# Antibody replacements against a Peptococcus biotin-requiring enzyme

The target is a biotin-requiring enzyme from Peptococcus, possibly one domain of it: MTTLQMPQLSDDMTEALLCAWLVDEGAHFSAGEALYEVETDKVVAQIEADHAGTLLRQLAEAGEPVPCGADVAEVRYDDR

The starting antibody Fv, with heavy (H:) and light (L:) chains each numbered sequentially: VH: DVQLQESGPSLVKPSQTLSLTCSVTGDSISTKTYSWIRKFPGNRLEYMGFVFYDGDTYYNPSLKSRISITRDTSKNQYYLDLNSVTTEDTATYYCANFPLKYWGQGTLVTVSA VL: DIVLTQSPATLSVTPGNSVSLSCRASQSIERQLHWYQQKSHESPRLLIKYAKRLESGIPSRFSGSGSGTDFTLSINSVETEDFGMYFCQQKYSLPFTFGGGTKLEIK

Co-folded model of the target and the binder:
């Protein structure tokens, strides 16, 4: 199990708005698949999976501002 | 939308294997995780286990080696086998998705001589 | 296993009044506490995820609060359709476990 954190998308970013989840709890995703969408005052971005896996928990809610480094998801990555 | 339906016998004799089918429509079991839950007389709920998109499983230790969850992805069905049942396994059995948002109607299985 | 203790076992209320249902965990489960409603002859219905997140389609008179070990489900102005069983569930650690339930019934 691996916990994923809100990335820092720009040098002065302290938080981002979680706009939407793109993968449901219990769903499999591929490496490079967008897991959720975020917005800051500078960017709108989709946060992609580093590895294939299964999404286990959505720790932040759509519409919620999330600080950089805060927990966003728990995943089970597939074996290599 | 997603619909789940349990099917199988309503009466099983002690020491036999309880076998149930969950038919899933509106979603694919080859990309999602699905669960089995049961409710005993007296309103006690037990999470029995789940099966991942690739067929890997988790089983509640309380069921030890008696439980098996399997799938047939070509039929979009997953299955529960519970071995060596006793009257204490009498319960309503539910299939559900992993978040427990979509549930089947439940099927009562009675274990009786 | 993490034990969830729900109280009271039965709660009688006249429609229009508000109630609070308690769920207490045997150890901290952070916010990994979910609430379900089950009416007679129906399947459980997810009400609240992660202690306070109201599920889509659930009336706003339902709310949840708490973290750690003590959690509350509140129903503001109970309606006749709200009577039935209420269960809490933890997904903090395997095996996932349910509370023993609270029966909400008409006074």
């Amino acid at each position: 199990m691996t916990t994923l954190q809100m990335p820092q998308l720009s040098d002065d970013m302290t938080e981002a708005l979680l706009c939407a989840w793109l993968v449901d709890e219990g769903a499999h995703f591929s490496a490079g698949e967008a897991l959720y969408e975020v917005e800051t005052d500078k960017v709108v971005a989709q946060i992609e999976a580093d590895h294939a896996g299964t999404l286990l928990r959505q720790l932040a809610e759509a519409g919620e501002p999330v600080p950089c480094g805060a927990d966003v998801a728990e995943v089970r990555y597939d074996d290599r | 939308d997603v619909q789940l339906q349990e099917s199988g016998p309503s009466l099983v004799k002690p020491s036999q294997t309880l076998s149930l089918t969950c038919s899933v429509t509106g979603d694919s079991i080859s990309t999602k995780t699905y669960s089995w839950i049961r409710k005993f007389p007296g309103n006690r709920l037990e999470y029995m286990g789940f099966v991942f998109y690739d067929g890997d499983t988790y089983y509640n230790p309380s069921l030890k080696s008696r439980i098996s969850i399997t799938r047939d992805t070509s039929k979009n069905q997953y299955y529960l086998d519970l071995n060596s049942v006793t009257t204490e396994d009498t319960a309503t059995y539910y299939c559900a998705n992993f978040p427990l948002k979509y549930w089947g109607q439940g099927t009562l299985v009675t274990v009786s001589a | 296993d993490i034990v969830l203790t729900q109280s009271p076992a039965t709660l009688s209320v006249t429609p229009g009044n508000s109630v609070s249902l308690s769920c207490r965990a045997s150890q901290s489960i952070e916010r990994q506490l979910h609430w379900y409603q089950q009416k007679s002859h129906e399947s459980p219905r997810l009400l609240i995820k992660y202690a306070k997140r109201l599920e889509s389609g659930i009336p706003s008179r339902f709310s949840g609060s708490g973290s750690g070990t003590d959690f509350t489900l509140s129903i503001n102005s109970v309606e006749t359709e709200d009577f039935g069983m209420y269960f809490c569930q933890q997904k903090y650690s395997l095996p996932f476990t349910f509370g023993g339930g609270t029966k909400l019934e008409i006074k």

All structures and binding effects described here are predicted rather than measured.

## Trial 1: H:Tyr53 to Arg, H:Phe98 to Pro

Problem: How do these CDR-H2 and CDR-H3 replacements compare with the starting design, our first template?

Solution: The variant ranks far lower. H:Tyr53 lies against target His28 and Asp78 and hydrogen-bonds to both, while H:Phe98 covers target Gly26 and Leu56. The variant has no reliable pose, and losing either ring could be responsible.

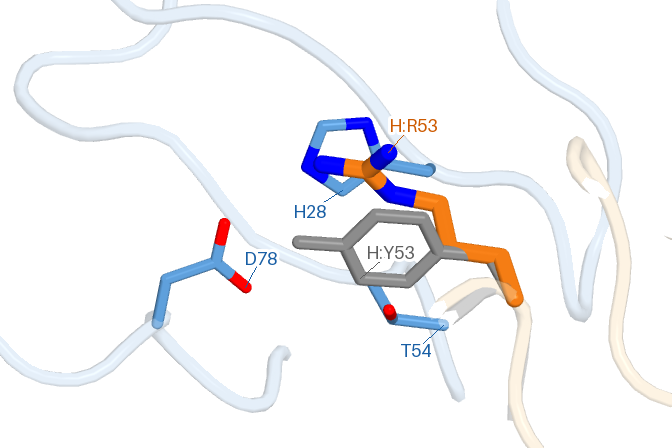
H:Tyr53 to Arg, overlaid on the template's pose near target His28, Thr54 and Asp78, with the old side chain gray, the new orange and the target blue. These views use one predicted model apiece and draw its polar contacts as dashes; the text counts only contacts that most of the models share.

## Trial 2: H:Pro99 to Arg, L:Gln32 to Phe, L:Arg53 to Leu

Problem: What follows from changing CDR-H3, CDR-L1 and CDR-L2 together?

Solution: Predicted affinity is far lower. In the template, H:Pro99 rests on target Glu25, L:Gln32 hydrogen-bonds to target Arg57, and L:Arg53 bonds to the backbone of target Gln58 and Leu59. Phe and Leu side chains cannot make such bonds, but the variant's uncertain placement leaves the cause open.

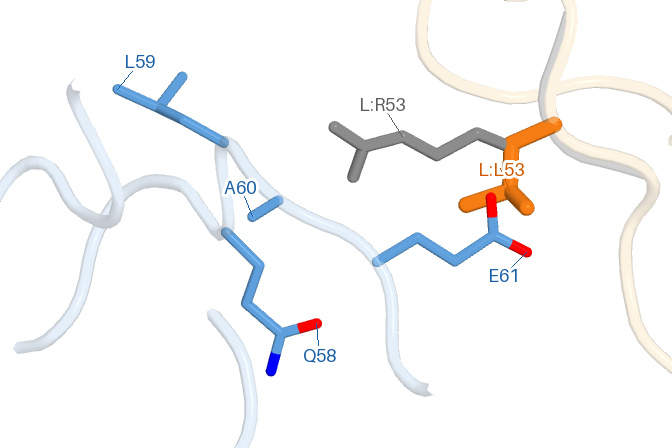
L:Arg53 to Leu, overlaid on the template's pose near target Gln58, Leu59, Ala60 and Glu61.

## Trial 3: H:Pro99 to Tyr, L:Tyr50 to Phe

Problem: What if CDR-H3 gains a tyrosine and CDR-L2 gives one up?

Solution: The pair is predicted to diminish binding sharply. Phe lacks the hydroxyl through which L:Tyr50 can hydrogen-bond to target Glu25, and Tyr may be too large for H:Pro99's place against the same glutamate. No dependable pose emerges to test either idea.

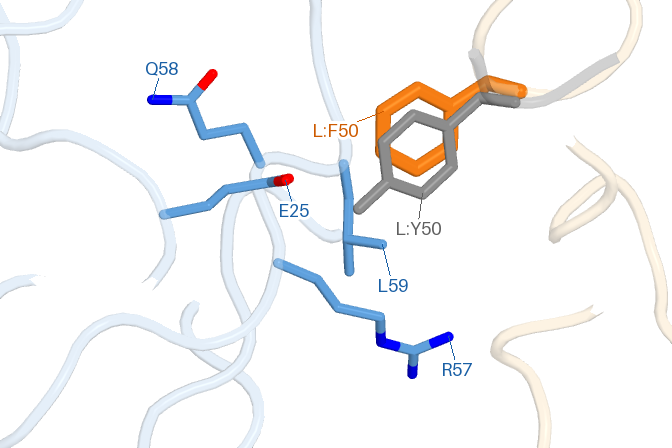
L:Tyr50 to Phe, overlaid on the template's pose near target Glu25, Arg57 and Gln58.

## Trial 4: H:Asp54 to Tyr, H:Pro99 to Tyr, L:Tyr50 to Leu

Problem: Does H:Tyr99 fare differently in this company?

Solution: The variant is far inferior by the score. H:Asp54 only grazes target Arg76, but both H:Pro99 and L:Tyr50 again change beside target Glu25, and the pose is again unresolved. Suspicion falls on that shared patch.

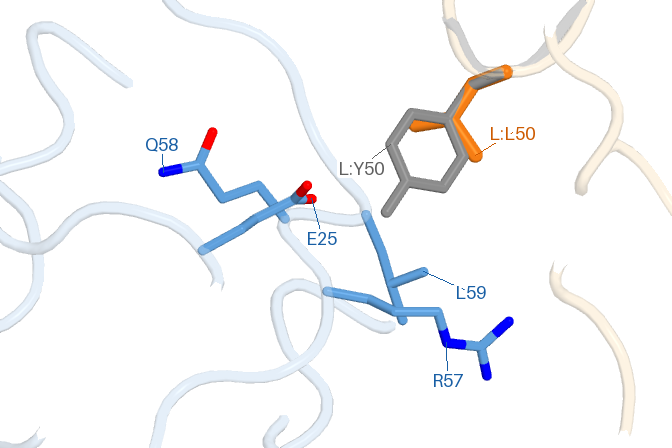
L:Tyr50 to Leu, overlaid on the template's pose near target Glu25, Arg57 and Gln58.

## Trial 5: H:Lys32 to Asn, L:Tyr92 to Phe

Problem: What comes of removing a charge from CDR-H1 and a hydroxyl from CDR-L3?

Solution: This variant ranks higher and becomes the template. H:Asn32 sits against target Ala27 as the lysine does. L:Phe92 brushes target Arg57, whereas the tyrosine has no consistent contact. Such small differences do not explain the gain.

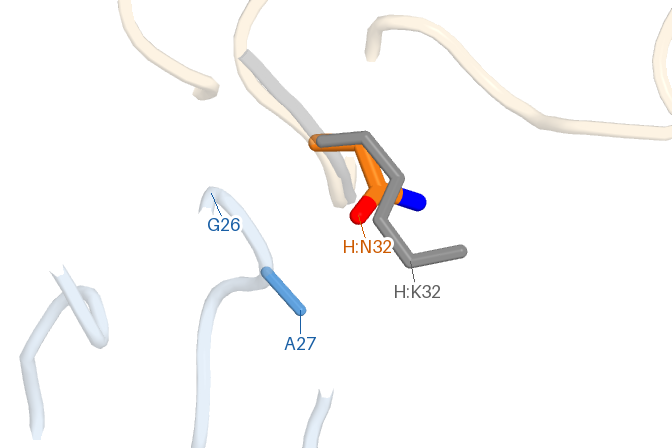
H:Lys32 to Asn beside target Gly26 and Ala27.

## Trial 6: H:Thr31 to Pro, H:Tyr53 to Val, H:Phe98 to Tyr

Problem: How does a replacement in each heavy-chain CDR fare?

Solution: Predicted affinity is much lower. H:Thr31 pairs backbone to backbone with target His28, an arrangement that proline's constrained backbone may disturb. Val removes the ring against target His28 and Asp78, and H:Tyr98 adds a hydroxyl to the ring covering target Leu56. Without a credible pose, these effects cannot be separated.

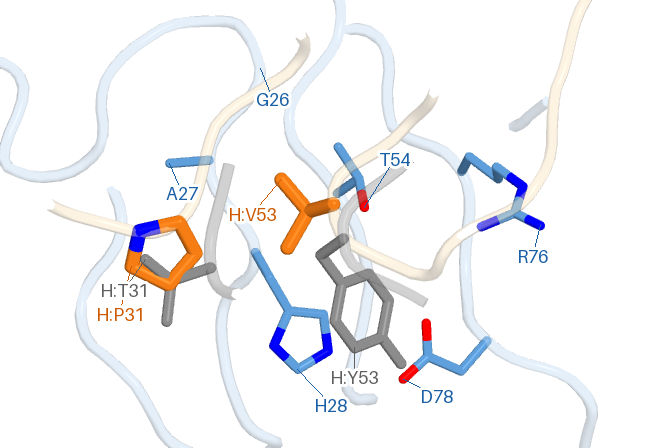
H:Tyr53 to Val and H:Thr31 to Pro, overlaid on the template's pose near target Ala27, His28 and Asp78.

## Trial 7: H:Phe52 to Asp, H:Asp54 to Asn

Problem: What happens when a negative charge moves along CDR-H2?

Solution: The design ranks far lower. In this template, H:Phe52 lies on target Thr54 and Arg76, and H:Asp54 forms a salt bridge with that arginine. The replacements remove both the ring and the bridging charge, and the variant cannot be placed with confidence.

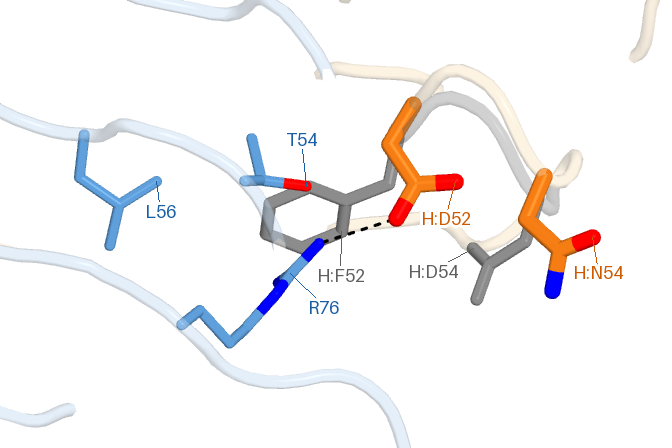
H:Phe52 to Asp and H:Asp54 to Asn beside target Thr54, Leu56 and Arg76.

## Trial 8: H:Thr31 to Ser, L:Lys91 to Arg

Problem: Do conservative replacements in CDR-H1 and CDR-L3 matter?

Solution: Together they are predicted to boost binding, and both enter the template. H:Ser31 keeps the backbone pairing with target His28. L:Lys91 only skims target Glu25 and Arg57, but now the backbones of L:Arg91 and L:Phe92 hydrogen-bond to that arginine, while L:Gln32 loses its bond to it. CDR-L3 may simply sit better against the target.

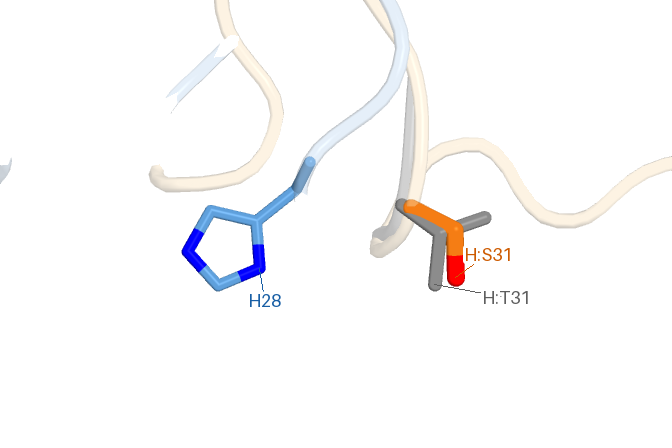
H:Thr31 to Ser beside target His28.

## Trial 9: H:Pro99 to Ala, L:Phe92 to Lys

Problem: What is the effect of alanine in CDR-H3 with lysine in CDR-L3?

Solution: The variant is inferior by the score. H:Ala99 hardly reaches target Glu25, on which the proline rests. L:Lys92 keeps the backbone bond to target Arg57 but brings a positive charge near it. Lost packing or repulsion could each contribute.

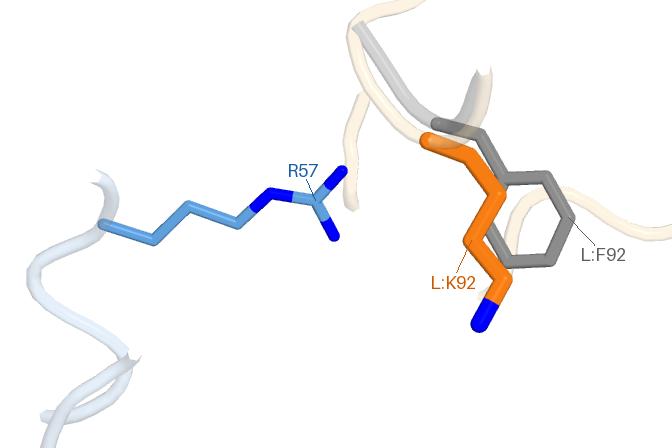
L:Phe92 to Lys beside target Arg57.

## Trial 10: H:Phe52 to Glu, L:Phe92 to Tyr

Problem: How does a CDR-H2 glutamate do alongside the original CDR-L3 tyrosine?

Solution: Predicted affinity is far lower. H:Glu52 forms a salt bridge with target Arg76, but the ring's packing disappears, as does H:Asp56's bridge to that arginine. H:Tyr53 no longer leans on target Asp78, nor H:Phe98 on target Leu56. L:Tyr92 keeps its backbone bond to target Arg57 and L:Gln32 regains its own bond, so the glutamate is the likelier cause. A new salt bridge need not repay lost packing.

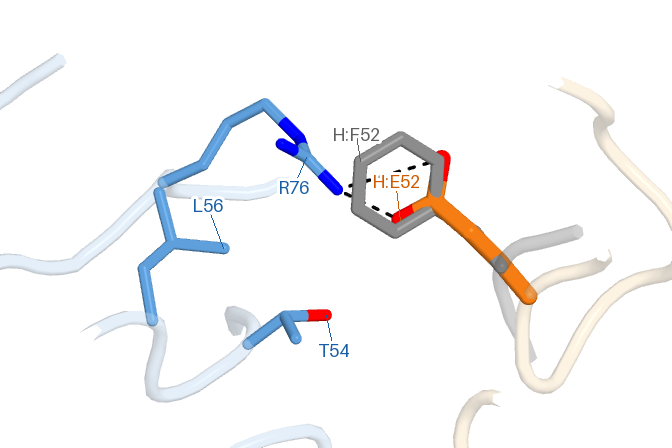
H:Phe52 to Glu beside target Thr54, Leu56 and Arg76.

## Trial 11: H:Phe52 to Trp, H:Tyr53 to Arg, L:Phe92 to Ser

Problem: What about longer side chains in CDR-H2 and a shorter one in CDR-L3?

Solution: This combination ranks far lower. Trp may crowd target Thr54 and Arg76, and Arg lacks the aromatic face that meets target His28. L:Ser92 could in principle retain the backbone bond to target Arg57, but no trustworthy pose is available.

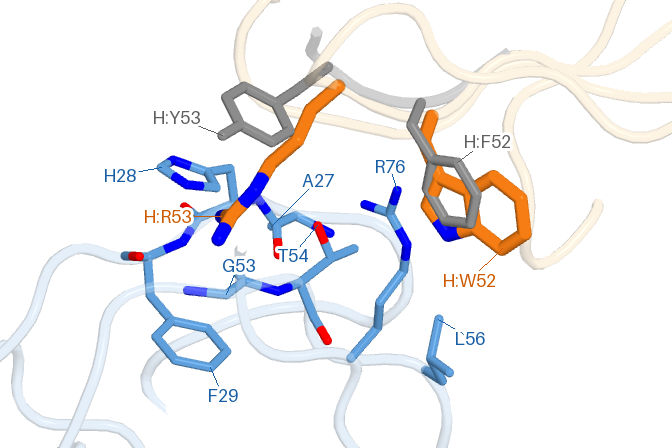
H:Tyr53 to Arg and H:Phe52 to Trp, overlaid on the template's pose near target His28, Thr54 and Arg76.

## Trial 12: L:Tyr50 to Lys, L:Arg53 to His

Problem: What happens when a positive charge moves along CDR-L2?

Solution: The variant ranks about level, and the template stays. L:Lys50 trades tyrosine's hydrogen bond to target Glu25 for salt bridges with target Glu25 and Glu61, keeping the bond to target Gln58's backbone. L:His53 still touches target Glu61 but loses arginine's salt bridge and backbone bonds, and H:Phe98 leaves target Leu56. Gains and losses appear to cancel.

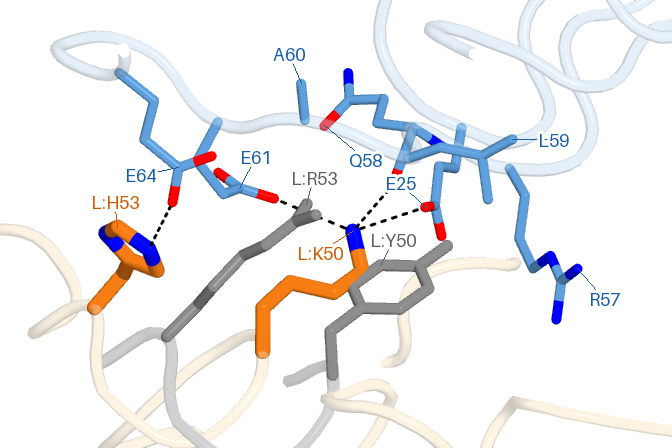
L:Tyr50 to Lys and L:Arg53 to His beside target Glu25, Gln58 and Glu61.

## Trial 13: H:Tyr53 to Phe, L:Phe92 to Lys

Problem: How does L:Lys92 fare when CDR-H2 loses a hydroxyl?

Solution: Predicted affinity is essentially unchanged, so the template stays. H:Phe53 lies against target His28 and Asp78 without tyrosine's hydrogen bonds, suggesting that the ring matters most. L:Lys92 again puts its charge near target Arg57, and L:Arg53 gains a bond to target Ala60's backbone. The lysine's apparent tolerance here points toward H:Ala99 as the liability in trial 9.

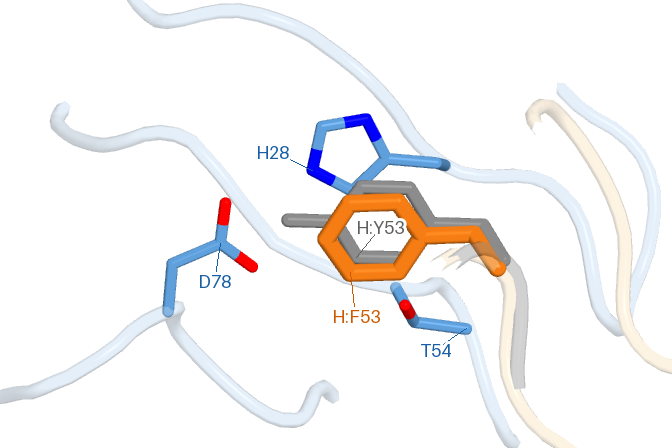
H:Tyr53 to Phe beside target His28, Thr54 and Asp78.

## Trial 14: H:Asp54 to Asn, L:Gln32 to Tyr, L:Ser93 to Asp

Problem: What do these CDR-H2, CDR-L1 and CDR-L3 replacements do together?

Solution: The variant is superior by the score and becomes the template. L:Tyr32 extends glutamine's packing on target Arg57 to target Leu59, whose backbone now hydrogen-bonds to L:Arg31. H:Asn54 and L:Asp93 lose their predecessors' faint contacts with target Arg76 and Arg57, respectively, and H:Tyr53 loses its bond to target His28. The broader CDR-L1 contact plausibly explains the gain, though it is not isolated. Tolerance of H:Asn54 also implicates H:Asp52 in trial 7.

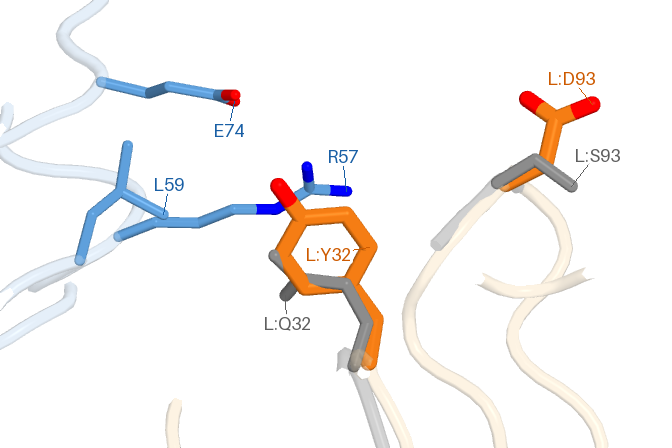
L:Gln32 to Tyr and L:Ser93 to Asp beside target Arg57, Leu59 and Glu74.

## Trial 15: H:Ser31 to Ala, H:Phe52 to Trp, H:Tyr53 to Arg

Problem: How does this CDR-H2 pair behave with alanine in CDR-H1?

Solution: The set is predicted to diminish binding greatly. Alanine could keep H:Ser31's backbone pairing with target His28, so the rings covering target Thr54, Arg76, His28 and Asp78 are the likelier loss. As in trial 11, the pose is indeterminate.

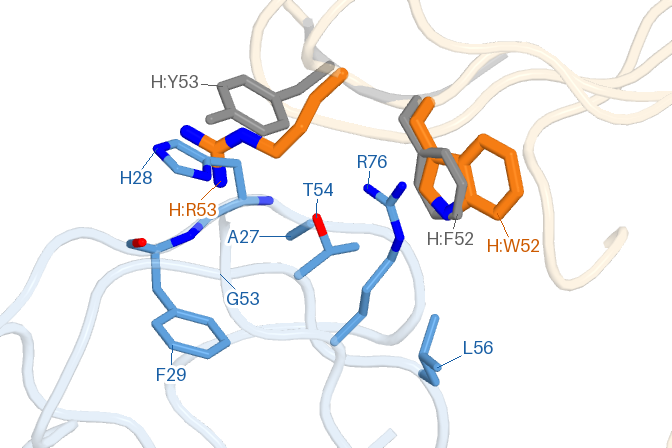
H:Tyr53 to Arg and H:Phe52 to Trp, overlaid on the template's pose near target His28, Thr54 and Arg76.

## Trial 16: H:Phe52 to Asp, H:Tyr53 to Asn

Problem: What if both CDR-H2 positions become small and polar?

Solution: The variant ranks far lower. Asp could in principle pair with target Arg76, and Asn with target Asp78, but neither offers a ring's broad surface, and no convincing pose results.

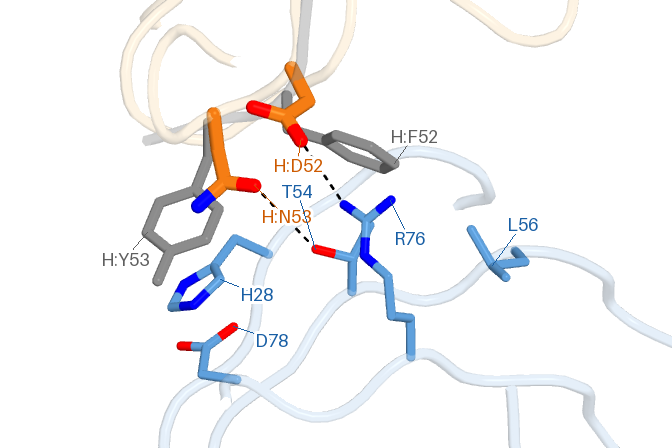
H:Tyr53 to Asn and H:Phe52 to Asp beside target His28, Thr54, Arg76 and Asp78.

## The final design

The best design comes from trial 14 and carries the replacements of trials 5, 8 and 14. It ranks far higher than the start and has a confidently predicted interface.

Its sequence: VH: DVQLQESGPSLVKPSQTLSLTCSVTGDSISSNTYSWIRKFPGNRLEYMGFVFYNGDTYYNPSLKSRISITRDTSKNQYYLDLNSVTTEDTATYYCANFPLKYWGQGTLVTVSA VL: DIVLTQSPATLSVTPGNSVSLSCRASQSIERYLHWYQQKSHESPRLLIKYAKRLESGIPSRFSGSGSGTDFTLSINSVETEDFGMYFCQQRFDLPFTFGGGTKLEIK

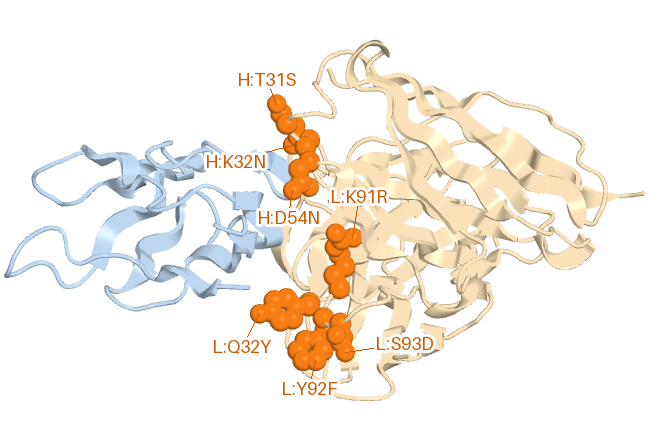
The final complex, with the target pale blue, the binder pale orange and side chains differing from the start as orange spheres.

## What this target wants

The predictions favor backbone pairing of H:Ser31 and H:Thr33 with the target strand from Gly26 to His28, with H:Asn32 against target Ala27. They favor H:Phe52 on target Thr54 and Arg76, H:Asp56 bridging to that arginine, and Tyr or Phe at H:53 against target His28 and Asp78. In CDR-H3, they favor keeping H:Phe98 on target Gly26 and H:Pro99 on target Glu25.

On the light chain, they favor positive or hydrogen-bonding side chains facing target Glu25 and Glu61, as L:Lys49, L:Tyr50 and L:Arg53 provide. Target Arg57 and Leu59 suit the ring of L:Tyr32, supported by hydrogen bonds from L:Arg31 and the backbones of L:Arg91 and L:Phe92.

The predictions argue against acids at H:52, nonaromatic residues at H:53, replacing H:Pro99, and purely nonpolar side chains at L:50 or L:53. Because every trial combines replacements, each of these preferences remains an inference.